# Side chain by side chain: a minibinder for a barstar domain protein

The target is a barstar (barnase inhibitor) domain-containing protein from Corynebacterium.

Target sequence: MPNTKRVLITDRLRSEADFYRALGNLRQAGERPAPRNLDALADFLRELGLDSIVCADWCVPEADSRRLRRVLDDLGVRLLR

Starting minibinder, 64 residues: MEAVLRRLSAEFPDASDDEIYDFVDSLSERDQRALMAAAAGGSGHHEKTFRKYVSIFRLFRMAQ

Predicted complex (target, then binder):
């Protein structure tokens, strides 16, 4: 297994809420509840220690995407869509 | 799994078997089953699904 933590989200994501739910369903999340907001997202990602999130089907509106990307950028988590 | 290795290696000649196994291990069980069925199938639906996973693997490789 490579040391870099890459996670894959293959579901179609149409909203910020879809992204949160997909994160909560990752095997890496374990029993952690899905984030409910951007602050919870930041805490969630800090705990997981991910390097990259690979999204196969990103359909999130631009305004939501910008808010999500800002949080990911602040934490140094790459979003590949 | 033989079909997955064969077809992804054909699409990505520089990808090792280990890299392909790492990719498959990163997928959910549902995605693993879908990829294996798509790689082995011969219908247009299976080919469309397989192309989806080819695109995901390309992104997976770029994430490193």
């Amino acid at each position: 297994m490579p040391n870099t933590k890459r996670v894959l989200i293959t579901d179609r994501l149409r909203s910020e809420a879809d992204f949160y739910r997909a994160l909560g369903n990752l095997r890496q999340a374990g029993e952690r509840p899905a984030p409910r907001n951007l602050d919870a997202l930041a805490d969630f990602l800090r705990e997981l220690g991910l390097d990259s999130i690979v999204c196969a089907d990103w359909c999130v509106p631009e305004a939501d995407s910008r808010r999500l990307r800002r949080v990911l950028d602040d934490l140094g988590v790459r979003l590949l869509r | 799994m033989e079909a997955v290795l064969r077809r992804l290696s054909a699409e990505f000649p520089d990808a090792s078997d280990d890299e392909i196994y790492d990719f498959v291990d990163s997928l959910s069980e549902r995605d693993q089953r879908a990829l294996m069925a798509a790689a082995a199938g011969g219908s247009g639906h299976h080919e469309k699904t397989f192309r989806k996973y080819v695109s995901i693997f390309r992104l997976f490789r770029m994430a490193q």

Every structure and binding effect described here comes from computation, and none has been measured.

## Helix 4 and the target's strands

What happens with F60→M, which replaces a binder ring that lies against target R6 and L8 and makes a backbone hydrogen bond with R6? The predicted effect is negative, and the starting design remains the running best. The variant cannot be placed reliably on the target. A flexible methionine probably covers this strand less well than a broad, flat ring.

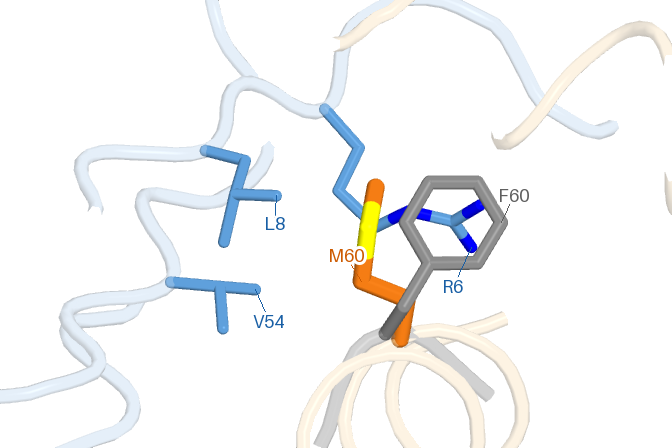
F60→M beside target R6, L8 and V54, with the old side chain gray, the new one orange and target residues blue. Here and below, any dashes link polar atoms that lie close in one sampled model; a bond that most other predictions lack is treated as absent in the text.

What about F60→W at the same spot, together with Q64→A, which trims a terminal glutamine resting on target R6? By the model, this design is far more likely to bind, and it becomes the running best. W60 keeps the phenylalanine's contacts and also reaches target V54, while A64 only grazes R6. The larger ring plausibly buries more surface, though the gain cannot be assigned to either mutation alone.

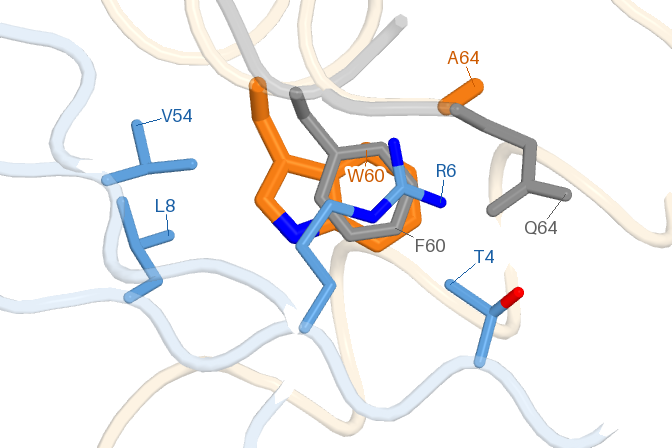
F60→W and Q64→A with target T4, R6, L8 and V54.

## Helices 2 and 3 and the loop between them

How does the binder take F23→N and D31→F, when F23 leans on target L8 and D31 sits against target T10, hydrogen bonding to it? The pair is computed to be strongly unfavorable and is dropped. No dependable binding geometry emerges. One mutation puts a polar group at a greasy contact and the other removes a hydrogen bond acceptor, so either could be responsible.

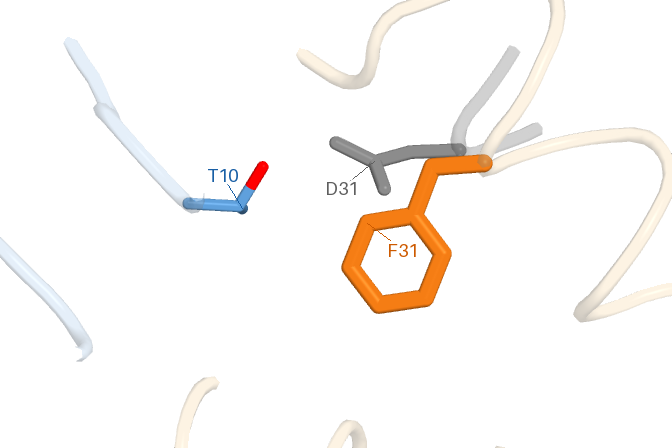
D31→F near target T10, with the variant laid onto the earlier design's pose.

What do two added acids do, L27→D where the leucine meets target L8 and Q32→E where the glutamine brushes target R27? They make the design much less likely to bind, by the model. D27 forms a backbone hydrogen bond with target R27 and E32 forms a salt bridge to it, but position 27 no longer covers L8. The new polar contacts apparently cannot repay the lost hydrophobic packing.

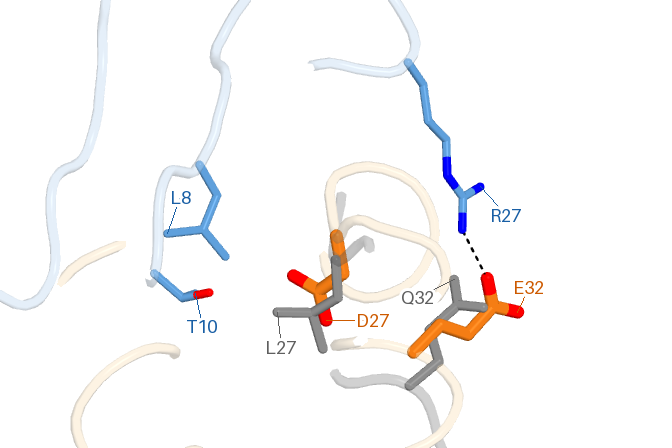
L27→D and Q32→E with target L8, T10 and R27.

And L27→I, which offers target L8 an isomer of the same leucine? The predicted effect is large and negative, so L27 stays. The model finds no trustworthy arrangement for the complex. Isoleucine is similarly greasy but branches next to the backbone, which suggests that shape matters in this loop.

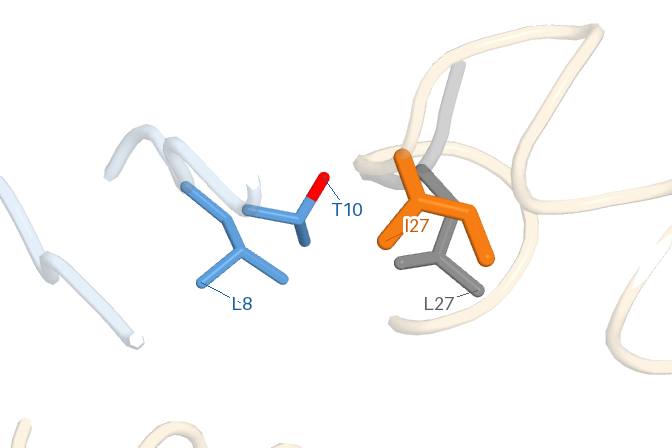
L27→I beside target L8 and T10.

## The rim: the binder's tail and the loop region

Does M62→A matter, given that this helix 4 methionine only skims target R78 and L80? The prediction hardly moves, and the running best keeps M62. Alanine skims the same residues, so the long side chain seems to add little. Binder W60 loses its packing against target V54, a hint that this particular contact is dispensable.

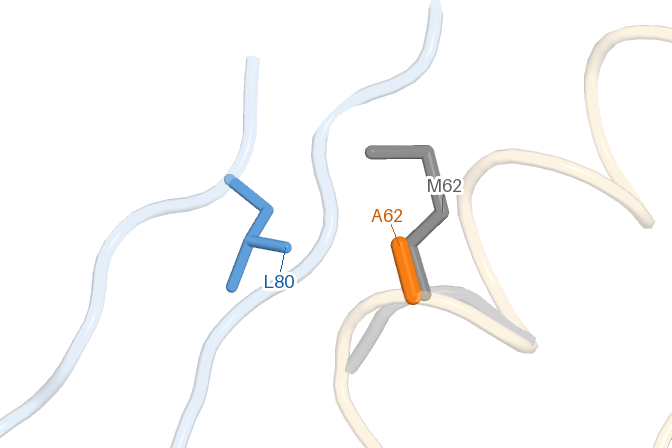
M62→A next to target L80.

What comes of A64→L, enlarging a terminal alanine that scarcely reaches target R6? It is computed to be unfavorable, and A64 is retained. The leucine does settle against R6, so the contacts alone do not explain the result.

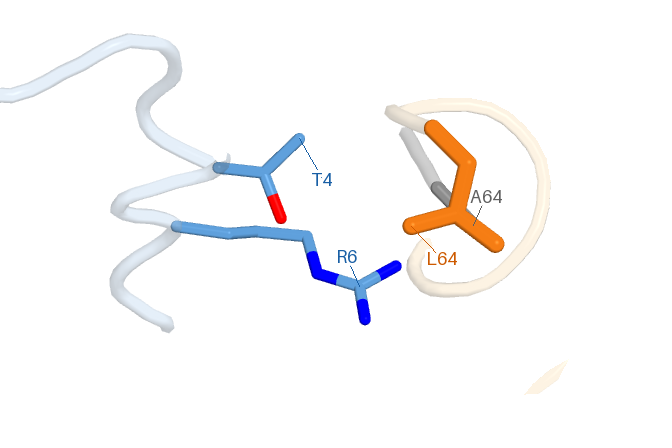
A64→L with target T4 and R6.

How does L27→I, at the contact with target L8, fare alongside S28→L, at a loop serine with no lasting target partner? Binding becomes far less likely, by the model. Here I27 does lie against L8, L28 brushes target N25, and binder R30 gains a salt bridge to target D11, while W60 slips off target V54. Since L27→I is very costly alone, it may account for this loss too.

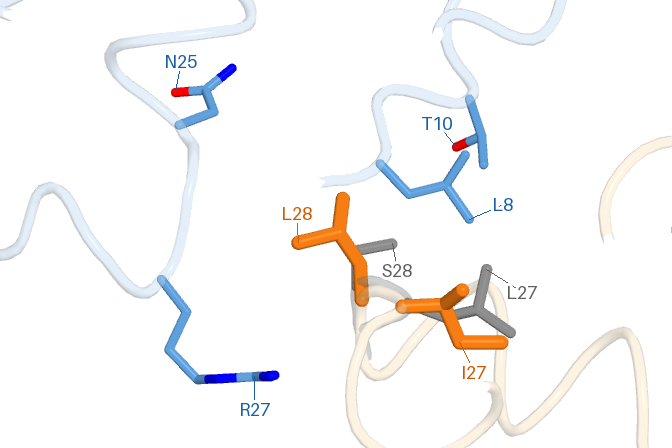
L27→I and S28→L among target L8, T10, N25 and R27.

What if M62→E puts a charge where methionine lightly meets target R78 and L80? The predicted effect is negative. Glutamate keeps those faint contacts and forms no salt bridge with R78. Because alanine is tolerated here, the cost probably comes from the added charge more than from the missing methionine.

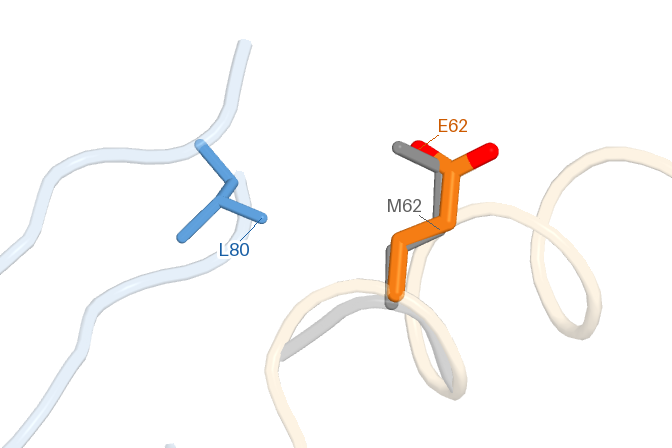
M62→E next to target L80.

Can D31→T, one small polar residue for another, fill the role of the aspartate that touches and hydrogen bonds to target T10? The swap is computed to be highly unfavorable. It leaves no reliable picture of the complex. The site may need the carboxylate, or the branched threonine may sit poorly in helix 3.

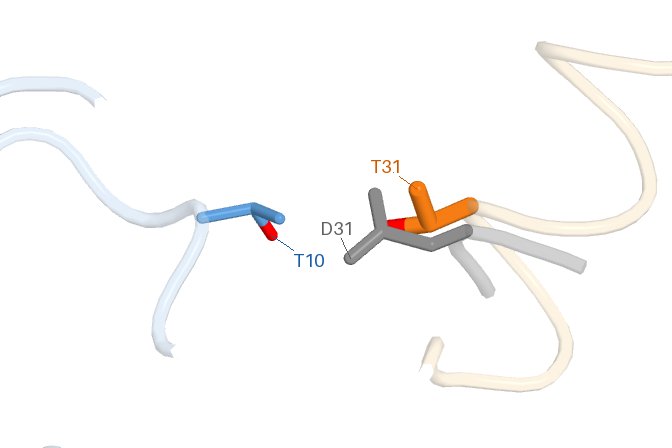
D31→T beside target T10.

What does the charge reversal R61→E do, at an arginine in glancing contact with target R6? By the model, binding is about as likely as before, and R61 stays. E61 remains at the fringe of R6 without a salt bridge, while binder W60 trades target V54 for V7. Position 61 looks too peripheral for its charge to count.

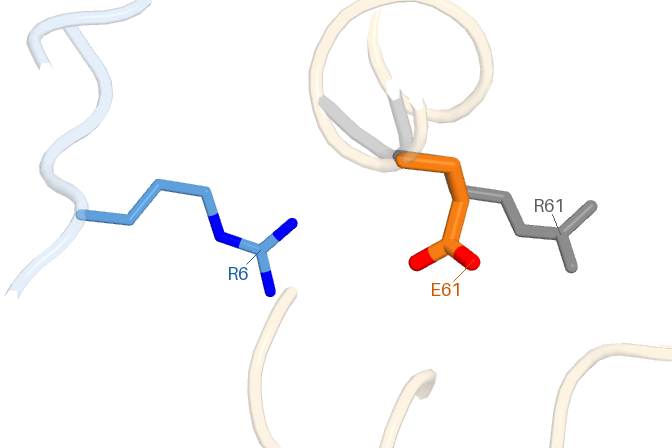
R61→E near target R6.

## Around the end of helix 2

What follows from S28→P, at the loop serine that holds no steady contact with the target? The predicted effect is positive, and this variant takes over as the running best. P28 only grazes target T10, but binder L59 now also rests on target L80 and R81. Proline restricts the backbone, so it may hold the loop in a shape that seats the whole binder better.

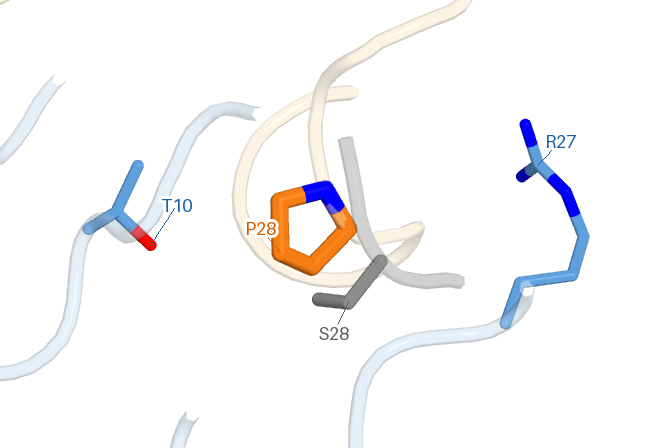
S28→P with target T10 and R27.

How about S26→H, which puts a polar ring in place of a serine just within reach of target L8? The design is more likely to bind, by the model, and H26 joins P28 in the running best. The histidine hydrogen bonds to the backbone of target R6, and binder D22 gains a salt bridge with that arginine. Holding R6 by both backbone and side chain likely steadies helix 2 against the strand.

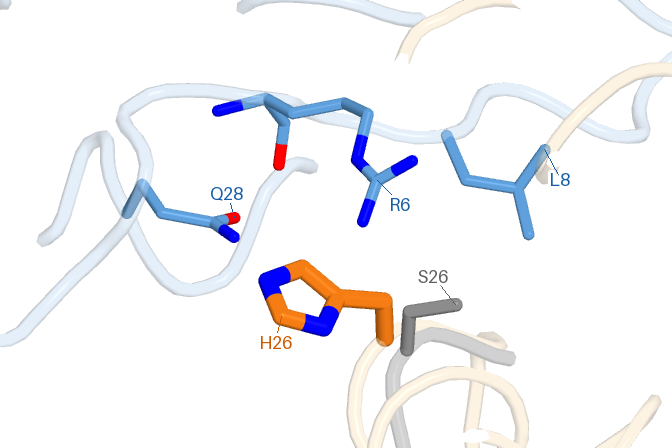
S26→H with target R6, L8 and Q28.

## Helices 2 and 4 against the strands

What does extra bulk do in A63→I, where alanine nestles against target R6 and L80 and makes a backbone hydrogen bond with target R78? It is computed to be very unfavorable, so A63 is kept. Isoleucine touches target R6, S52, V54, R78 and L80, yet the hydrogen bond disappears and binder L59 loses target R81. The branched side chain probably wedges helix 4 out of its close fit.

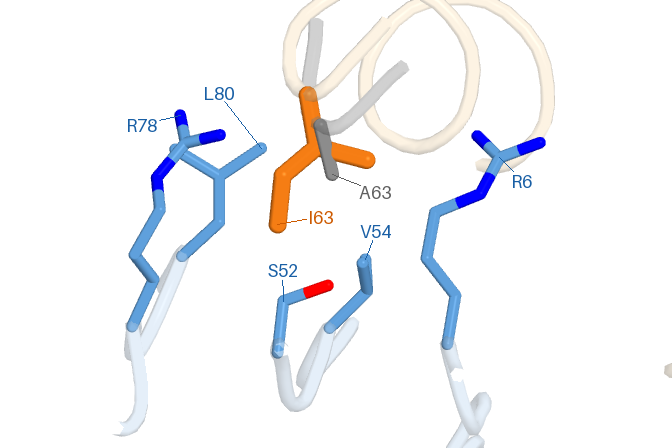
A63→I amid target R6, S52, V54, R78 and L80.

What happens when H26→E replaces the histidine bonded to the backbone of target R6, and P28→Y replaces the proline brushing target T10? The predicted effect is strongly negative. E26 lies against target L8 and forms a salt bridge with target R27, Y28 finds no stable partner, and binder R30 picks up target T10, N25 and L26. However, the histidine's bond is gone, and binder D22, F23 and D25 lose their links to target R6, L8 and R27, respectively. Helix 2 seems to shift, and either mutation could contribute.

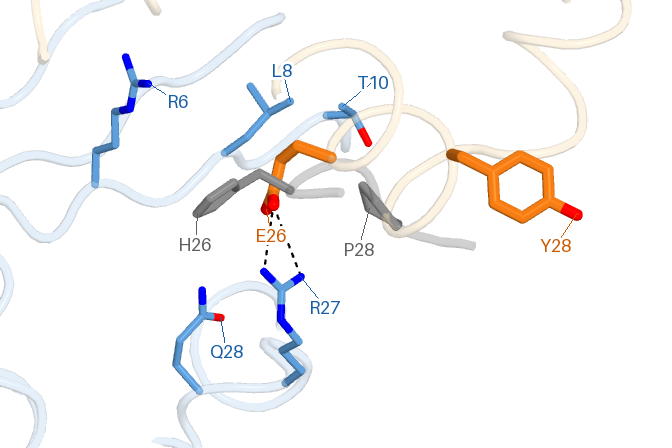
H26→E and P28→Y with target R6, L8, T10, R27 and Q28.

With H26 and P28 in place, does M62→A behave differently at its light contact with target R78 and L80? Once more the computed effect is neutral, and the mutation is not carried forward. Alanine keeps the same marginal contacts, supporting the view that this side chain bears little load.

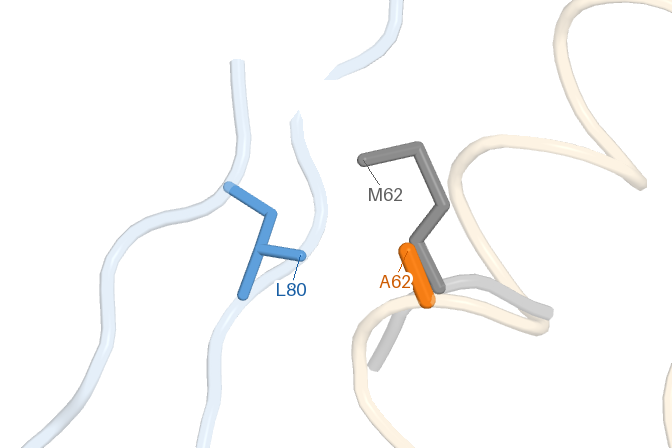
M62→A beside target L80.

What does L59→E make of a site where leucine lies across target V54, L80 and R81? By the model, the variant is far less likely to bind, and L59 remains. Glutamate keeps only V54 and makes no salt bridge with R81. Despite the arginine, this patch appears to want a nonpolar partner, and partly burying a charge there would be expensive.

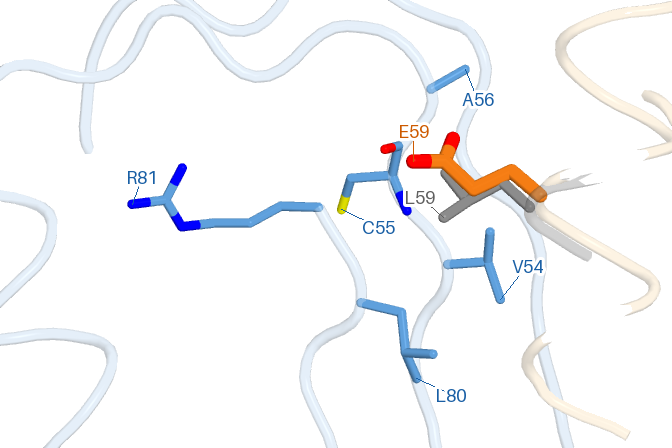
L59→E with target V54, C55, A56, L80 and R81.

Can another ring, through H26→Y, stand in for the histidine at the backbone of target R6? The mutation is computed to be unfavorable, so H26 stays. Tyrosine rests on target L8 and hydrogen bonds to target Q28, but the bond to R6 is lost, and binder D22, F23 and D25 give up the same contacts as in the round with E26. That shared pattern suggests that position 26 influences how all of helix 2 sits.

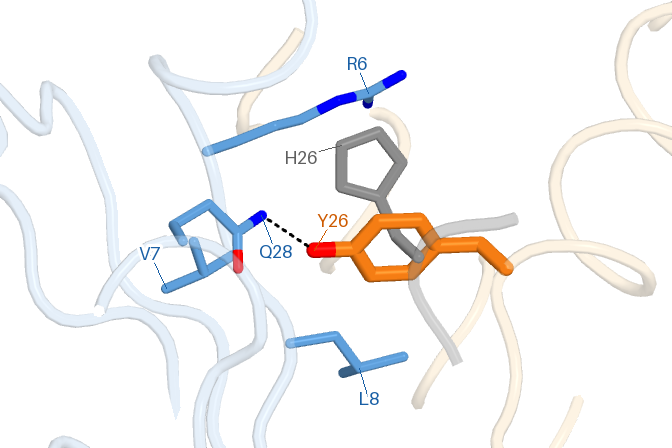
H26→Y with target R6, V7, L8 and Q28.

What is the effect of R58→K, at a helix 4 arginine with no persistent target contact? The prediction is essentially unchanged, and the running best keeps R58. Lysine also stays clear of the target and preserves the charge, which probably explains the indifference.

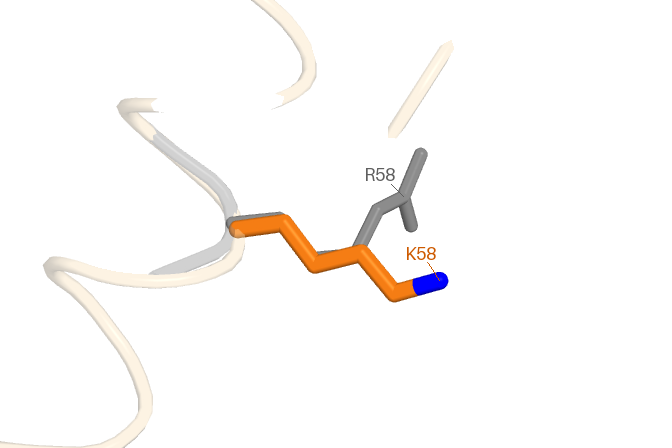
R58→K, with no target residue close enough to be drawn.

## What this target wants from a binder

The best design overall carries S26→H, S28→P, F60→W and Q64→A, and by the model it is far more likely to bind than the start.

Its sequence: MEAVLRRLSAEFPDASDDEIYDFVDHLPERDQRALMAAAAGGSGHHEKTFRKYVSIFRLWRMAA

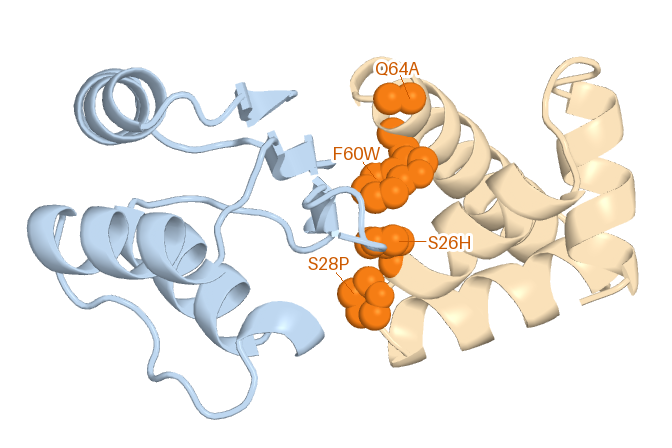
The final complex, with the target pale blue, the binder pale orange and side chains that differ from the start as orange spheres.

The predictions favor a closely fitted hydrophobic face over the target's strands. On binder helix 4, that means a large aromatic at 60 covering target R6, V7, L8 and V54, a leucine at 59 across target V54, L80 and R81, and a small alanine at 63. Binder F23, L27 and I56 gather around target L8, with leucine strongly preferred over isoleucine at 27.

Around that face, the predictions favor specific polar partners: histidine at binder position 26 for the backbone of target R6, and aspartate at 31 for target T10. Binder D22 and D25 add modelled salt bridges to target R6 and R27, though neither is varied here. Proline suits the binder's loop at 28, and alanine is preferred to leucine at 64. Lysine at 58, glutamate at 61 and alanine at 62 make little difference.

The computed results argue against acids at binder positions 59 and 62, extra bulk at 63, methionine at 60, and trading the packing on target L8 for polar contacts. Several unfavorable variants gain salt bridges or extra packing, so any new contact should be weighed against what it displaces.